# Side-chain replacements in an antibody Fv against a pyruvate dehydrogenase component

The target is the dihydrolipoyllysine-residue acetyltransferase component of the pyruvate dehydrogenase complex.

Target sequence: MSTAISVPDDLWEGDNEGVITAWLVDDGSRVSQGDLIAEVMVEKAQYEIEAPAAGVLSIAKQEDEVVTKGTTIATLEA

Starting Fv, numbered sequentially along each chain: VH: QVQLQQSGPRLVRPSQTLSLTCAISGDSIDSQISRWSWIRQSPSRGLEWLGRTALHPHPKNYYAVSVKSRITVNPDTSRNQFTLQLNSVTPEDTALYYCARMSISLDHLGGKDYWGQGTLVTVSS VL: QSALTQPASVSGSPGQSITISCTGTSSDVGRLGRVSWYQQHPDKAPKVLLYDVSKRPSGVSSRFSGSKSGNTASLTISGLQAEDQADYHCSSYTTNNVYVFGGGTKLTVL

This is the structural model for those sequences.
């Protein structure tokens, strides 16, 4: 079963764009639910994204790419 | 320049609560990029990360599994400081305690970390 | 025991290169690549020496370099100098404890 990892709609206030500044887990790694997996910078504020489920991570958006709320940044394969 | 100043008792009795305070200057406890940690060091265990707090984007704490049932880290915006509370201490909690500004990724912080001066806490009757 | 294994001590002569290893598992060193190295002189707090395996903060000599292969990270100090005599700690990210540290390595410069 594949699960999309998207930037949560409520992660930051407003509709500003963010930038993925770090992946905390290598592409292809297995993660557990709740693991911190990415950092996003919006303006001068850092936000952290957790894995919504367990699975093997496949990164879709790379470091330095611009993202908005709802953007799919990776997928998890159970 | 960021400075972390620690305070708190140096002797705690077994079964009591260890409480330490870390006052921040040159940065803010509610910083949008900084994360605030407690670390301890002993000869037998070396450095041991205990937990962290951050207020941005919302209050969120993470704690080491080894102390998770006994630890609380509390931010205090009015005093620009954060505290460590470690309940039910035993002599194994004797260590040199540090507060620090640490992040998983240091790029936003210029690769710089800042540590308090350290507080040696002895747990003994 | 420490989550990350380091040799207890390493020694070298001025001008030599030495390497300190930090070995973990696929769930820490092998997983994330977020390995850091700290230098600690006696009676001082640790100071970050390298982060993200090989990145040097401003002000850290290029004599310090880092690498990672599989579950082992390495700190290499080239052109060893007397002031390099210190304790060296590695750390890595893991979700269970957010950070874990190695047991530390005492470097002696002879």

All structures and outcomes here are computed predictions, not measurements, and real binding may differ.

## 1. VH S105W

Does VH S105W compromise binding?

Result: Yes, predicted binding is severely compromised. In CDR-H3, the serine only grazes target A22 and E39. With tryptophan, the Fv cannot be placed reliably on the target, perhaps because the large ring has too little room. The starting Fv remains the working design.

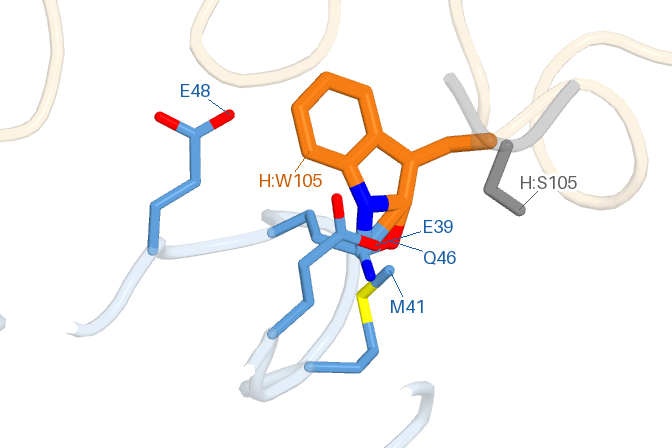
VH S105W with target E39, M41, Q46 and E48, the old binder overlaid on the new pose (old side chain gray, new orange, target blue). The close-ups each come from a single predicted structure, whose polar contacts are dashed; the text counts only contacts that most of the models share.

## 2. VH R52E

In which direction does VH R52E shift affinity?

Result: Downward; predicted affinity drops sharply. This CDR-H2 arginine forms a salt bridge with target E48. Glutamate reverses the charge, probably turning attraction into repulsion, and no dependable complex emerges. The arginine stays.

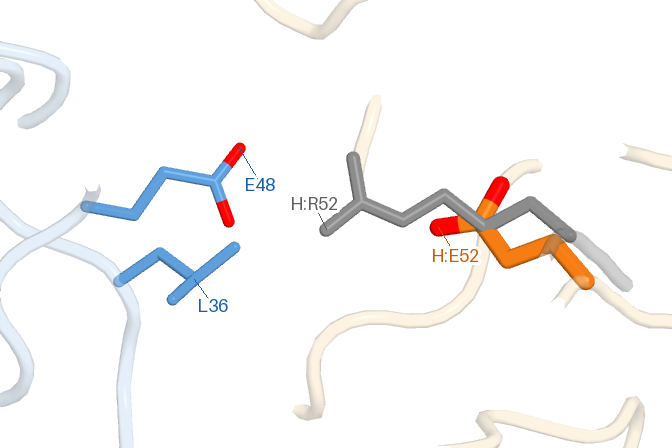
VH R52E with target L36 and E48.

## 3. VH R52H

What is the expected effect of VH R52H?

Result: It is expected to diminish binding greatly. Histidine is shorter than arginine and mostly neutral, so it probably cannot maintain the salt bridge to target E48. The Fv's placement is again uncertain, suggesting that losing the arginine is costly even without repulsion. The working design is unchanged.

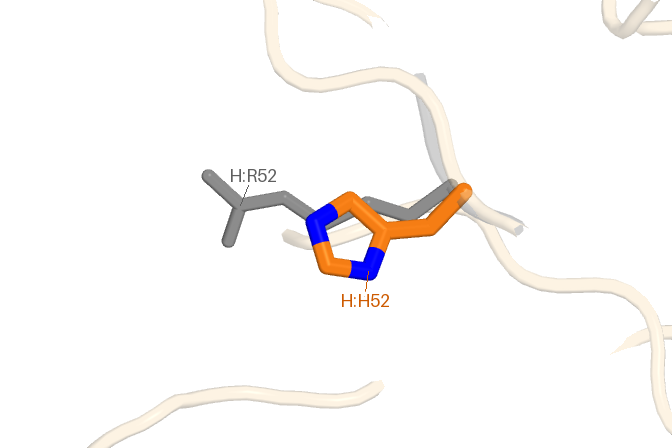
VH R52H, with the old binder overlaid on the new pose.

## 4. VH S103G and VL T95Y

Should VH S103G and VL T95Y be carried forward together?

Result: Yes; the pair is predicted to boost binding and enters the working design. In CDR-H3, the serine's faint contact with target E39 and Q46 disappears with glycine. In CDR-L3, threonine only brushes target D35, whereas the larger tyrosine rests against target R30 and V31.

Elsewhere, VH H56 gains a hydrogen bond to the backbone of target Q46, VL Y93 picks up target V25, and VL L32 loses its packing against target L24 and V25. This design alone cannot show which replacement helps.

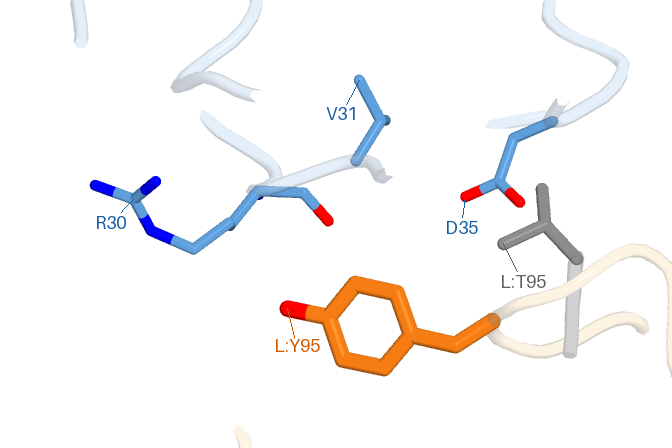
VL T95Y with target R30, V31 and D35, the old binder overlaid on the new pose.

## 5. VH G103S

Say we restore the serine with VH G103S. Gain, loss or no real change?

Result: No real change in predicted binding. The light touch on target E39 and Q46 returns, VL N96 gains a hydrogen bond to target S32, and VL Y93 lets go of target V25. Since serine and glycine fare alike, the previous gain probably comes from VL T95Y. The working design keeps glycine.

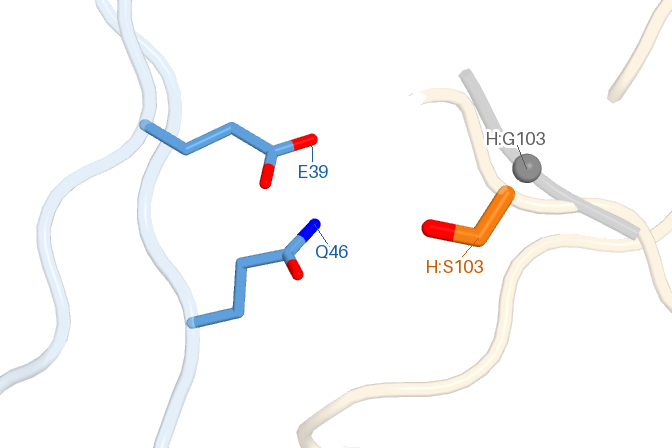
VH G103S with target E39 and Q46.

## 6. VH R35K

Does VH R35K sacrifice binding strength?

Result: No, predicted strength improves. The CDR-H1 arginine hydrogen-bonds to the backbone of target Q46 and forms a salt bridge with target E48. Lysine, also positive but shorter, hydrogen-bonds to target Q46 without that bridge, and VL R34 stops packing against target A22. These contacts do not explain the gain. Lysine joins the working design.

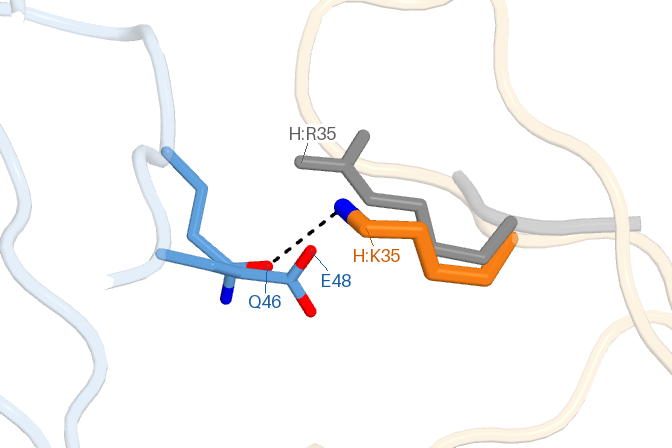
VH R35K with target Q46 and E48.

## 7. VL R31S

Is binding compromised by VL R31S?

Result: Yes, binding is predicted to weaken. The CDR-L1 arginine lies against target V25, hydrogen-bonds to the backbone of target R30 and pairs with the charge of target D35. Serine merely skims target D26 and S29, so the missing reach and charge are likely causes. VL Y95 also loses target V31, while VH I33 gains packing against target Q46. The arginine is retained.

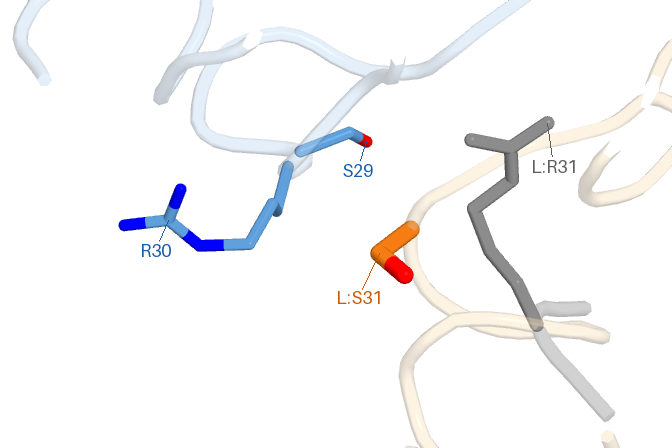
VL R31S with target S29 and R30, the old binder overlaid on the new pose.

## 8. VH R52N

Which way does VH R52N move affinity?

Result: Downward; computed affinity falls steeply. Asparagine can form hydrogen bonds but cannot replace the salt bridge to target E48, and no convincing pose is found. Alongside glutamate and histidine, it suggests that this position needs length and positive charge as well as polarity. The working design stands.

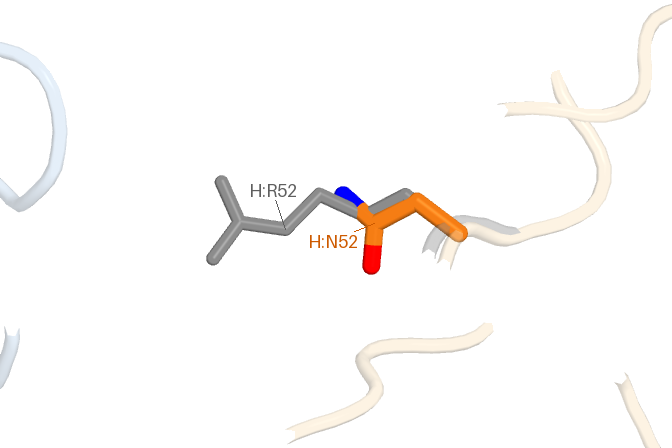
VH R52N, with the old binder overlaid on the new pose.

## 9. VL R34S

In short, what should we expect from VL R34S?

Result: It is expected to diminish binding. This CDR-L1 arginine hydrogen-bonds to the backbone of target W23, leans on target L24 and forms a salt bridge with target E63. Serine scarcely reaches target W23 and L24 and offers the glutamate no charge. New packing between VH I33 and target A45 apparently does not compensate, and the arginine stays.

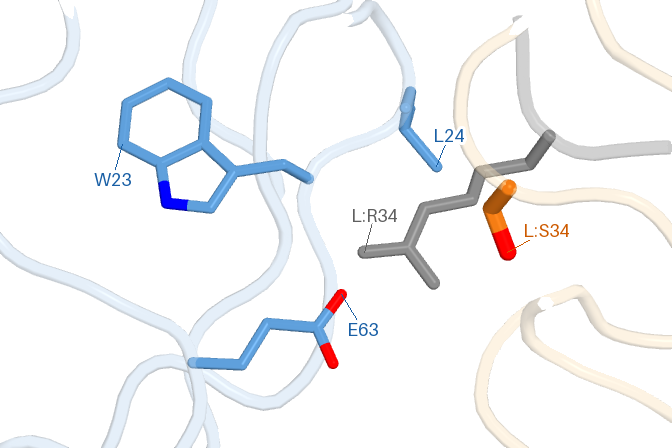
VL R34S with target W23, L24 and E63.

## 10. VL Y95D

Should VL Y95D go into the working design?

Result: No; it is predicted to undermine binding badly. Tyrosine covers target R30 and V31 and hydrogen-bonds to the backbone of the former. Aspartate gives this up for marginal contact with target D35, whose like charge may repel it.

VH H108 also trades packing against target T21 for a hydrogen bond to target Q46, while VH I33 settles against target A45 and VL L32 against target V25.

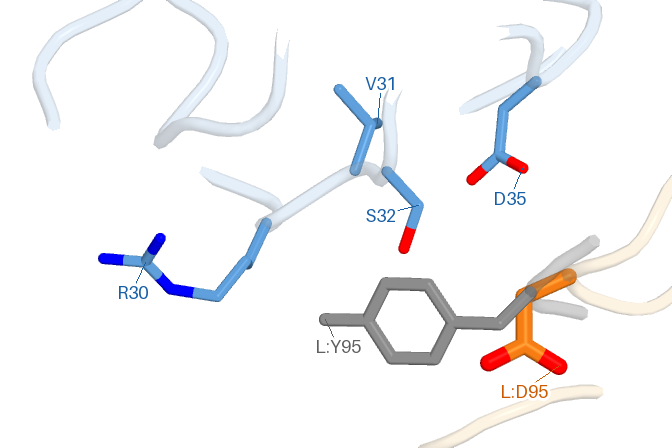
VL Y95D with target R30, V31, S32 and D35.

## 11. VL Y95I

Suppose we introduce VL Y95I. Gain, loss or no real change?

Result: A large predicted loss. The tyrosine's hold on target R30 and V31 gives way to an uncertain pose. Isoleucine is hydrophobic but has neither a flat ring nor a hydroxyl, so hydrophobicity alone seems insufficient. The working design keeps tyrosine.

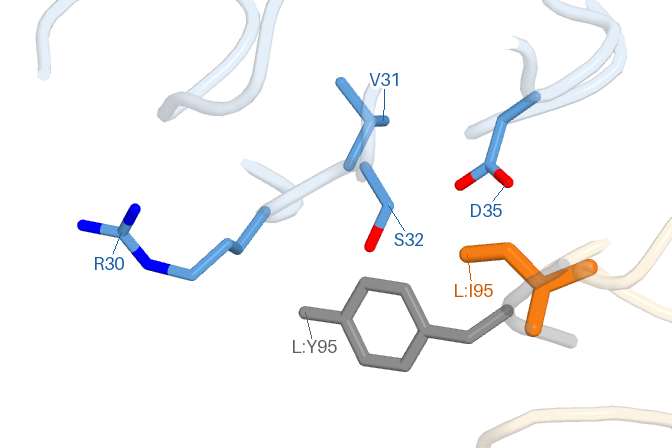
VL Y95I with target R30, V31, S32 and D35.

## 12. VL Y93F and VL N97Y

Do VL Y93F and VL N97Y together sacrifice binding strength?

Result: Yes, much of the predicted strength is lost. In CDR-L3, VL Y93 sits against target L24 and L36. VL N97 hydrogen-bonds to the backbone of target G34 and L36 and fits against target D35 and L36.

Removing a hydroxyl at one position and adding a ring at the other leaves no trustworthy pose. The ring may disrupt the backbone bonds, but the two effects cannot be separated. Neither replacement is kept.

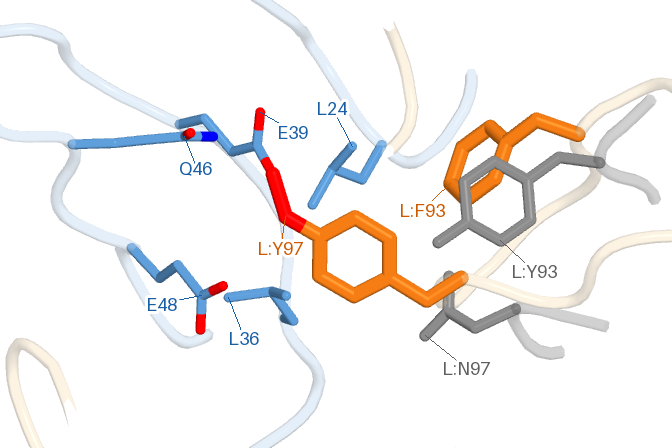
VL Y93F and VL N97Y with target L24, L36, E39, Q46 and E48, the old binder overlaid on the new pose.

## 13. VL Y93L

Does VL Y93L compromise binding?

Result: It does not; predicted binding strengthens. Tyrosine packs against target L24 and L36, while the smaller leucine touches them only lightly. A nonpolar side chain suits these neighbors, but the reduced contact does not account for the improvement. Leucine enters the working design.

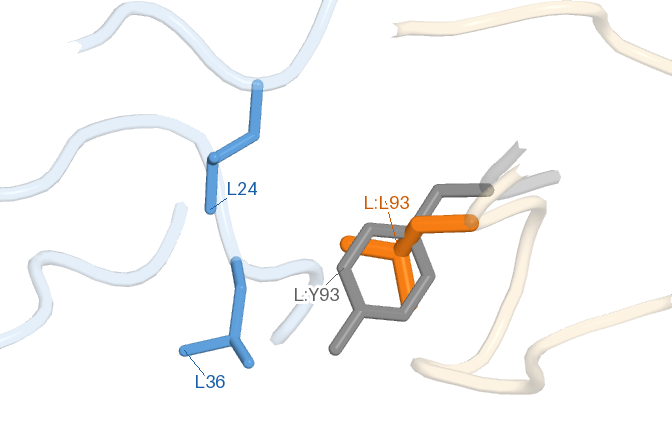
VL Y93L with target L24 and L36.

## 14. VL R31L

In which direction does VL R31L shift affinity?

Result: Downward; modelled affinity drops a long way. Leucine's side chain can supply neither arginine's hydrogen bond to the backbone of target R30 nor its salt bridge with target D35, and the Fv finds no reliable placement. Together with serine, this points to a need for arginine's charged tip. The working design is unchanged.

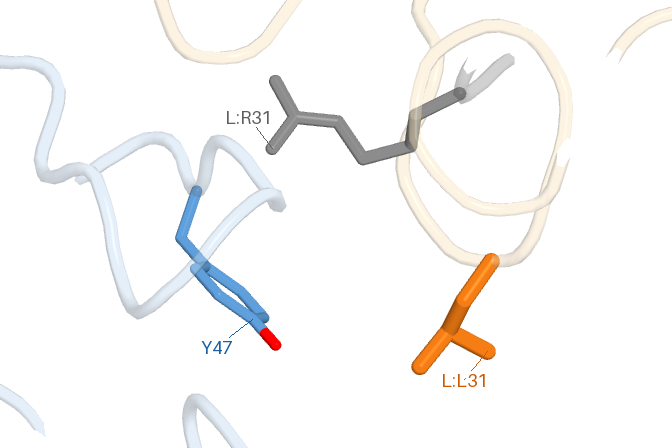
VL R31L with target Y47, the old binder overlaid on the new pose.

## 15. VH I33W and VL N97Y

What is the expected effect of combining VH I33W and VL N97Y?

Result: The pair is expected to diminish binding greatly. In CDR-H1, VH I33 has only glancing contact with target M41, K44 and Q46, while VL N97 engages target G34, D35 and L36. With both enlarged, the complex cannot be modelled with confidence. VL N97Y is shared with design 12 and is therefore suspect, though it is never tested alone. Neither replacement is kept.

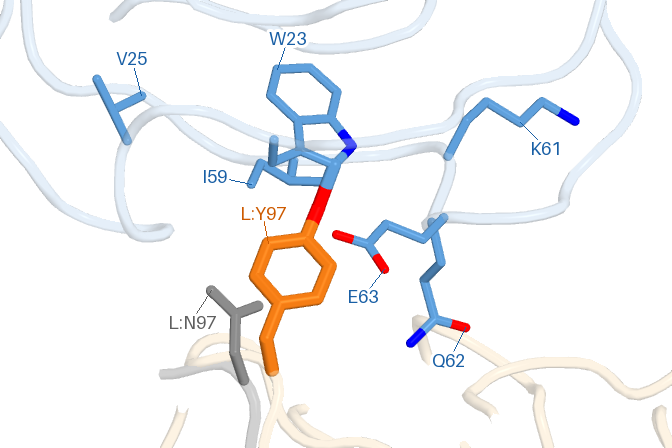
VL N97Y with target W23, V25, I59, K61, Q62 and E63, the old binder overlaid on the new pose.

## The best design overall

Design 13 ranks highest, carrying VH R35K, VH S103G, VL Y93L and VL T95Y. Its predicted binding is far better than the starting Fv's, with moderate confidence in the interface.

Final sequence: VH: QVQLQQSGPRLVRPSQTLSLTCAISGDSIDSQISKWSWIRQSPSRGLEWLGRTALHPHPKNYYAVSVKSRITVNPDTSRNQFTLQLNSVTPEDTALYYCARMGISLDHLGGKDYWGQGTLVTVSS VL: QSALTQPASVSGSPGQSITISCTGTSSDVGRLGRVSWYQQHPDKAPKVLLYDVSKRPSGVSSRFSGSKSGNTASLTISGLQAEDQADYHCSSLTYNNVYVFGGGTKLTVL

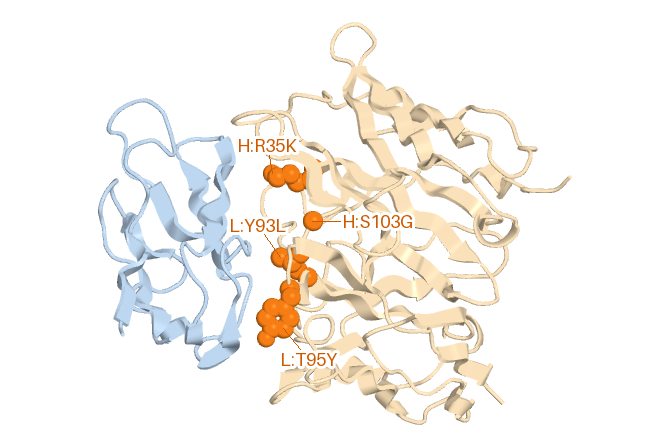
The final complex, with the target pale blue, the binder pale orange and side chains that differ from the start as orange spheres.

## What this target wants

The predictions favor long, positive side chains facing the target's acidic residues: VH R52 for target E48, VL R31 for target D35 and VL R34 for target E63. VH position 35 fares better with lysine than arginine, despite losing a salt bridge.

In CDR-L3, they favor tyrosine at VL 95, against target V31 and the backbone of target R30, and leucine over tyrosine at VL 93. Asparagine at VL 97 is probably worth keeping for its hydrogen bonds to the target backbone. In CDR-H3, VH 103 accepts glycine or serine.

Untested positions also line the modelled interface: VH H56 and P57 against target Y47, VH Y62 against target L36, VH I104 against target L24, and VH H108 against target T21 and M41.

The predictions argue against removing the charge at VH 52, VL 31 or VL 34, putting tryptophan at VH 105, or using aspartate or isoleucine at VL 95. They also disfavor VL N97Y paired with either VL Y93F or VH I33W.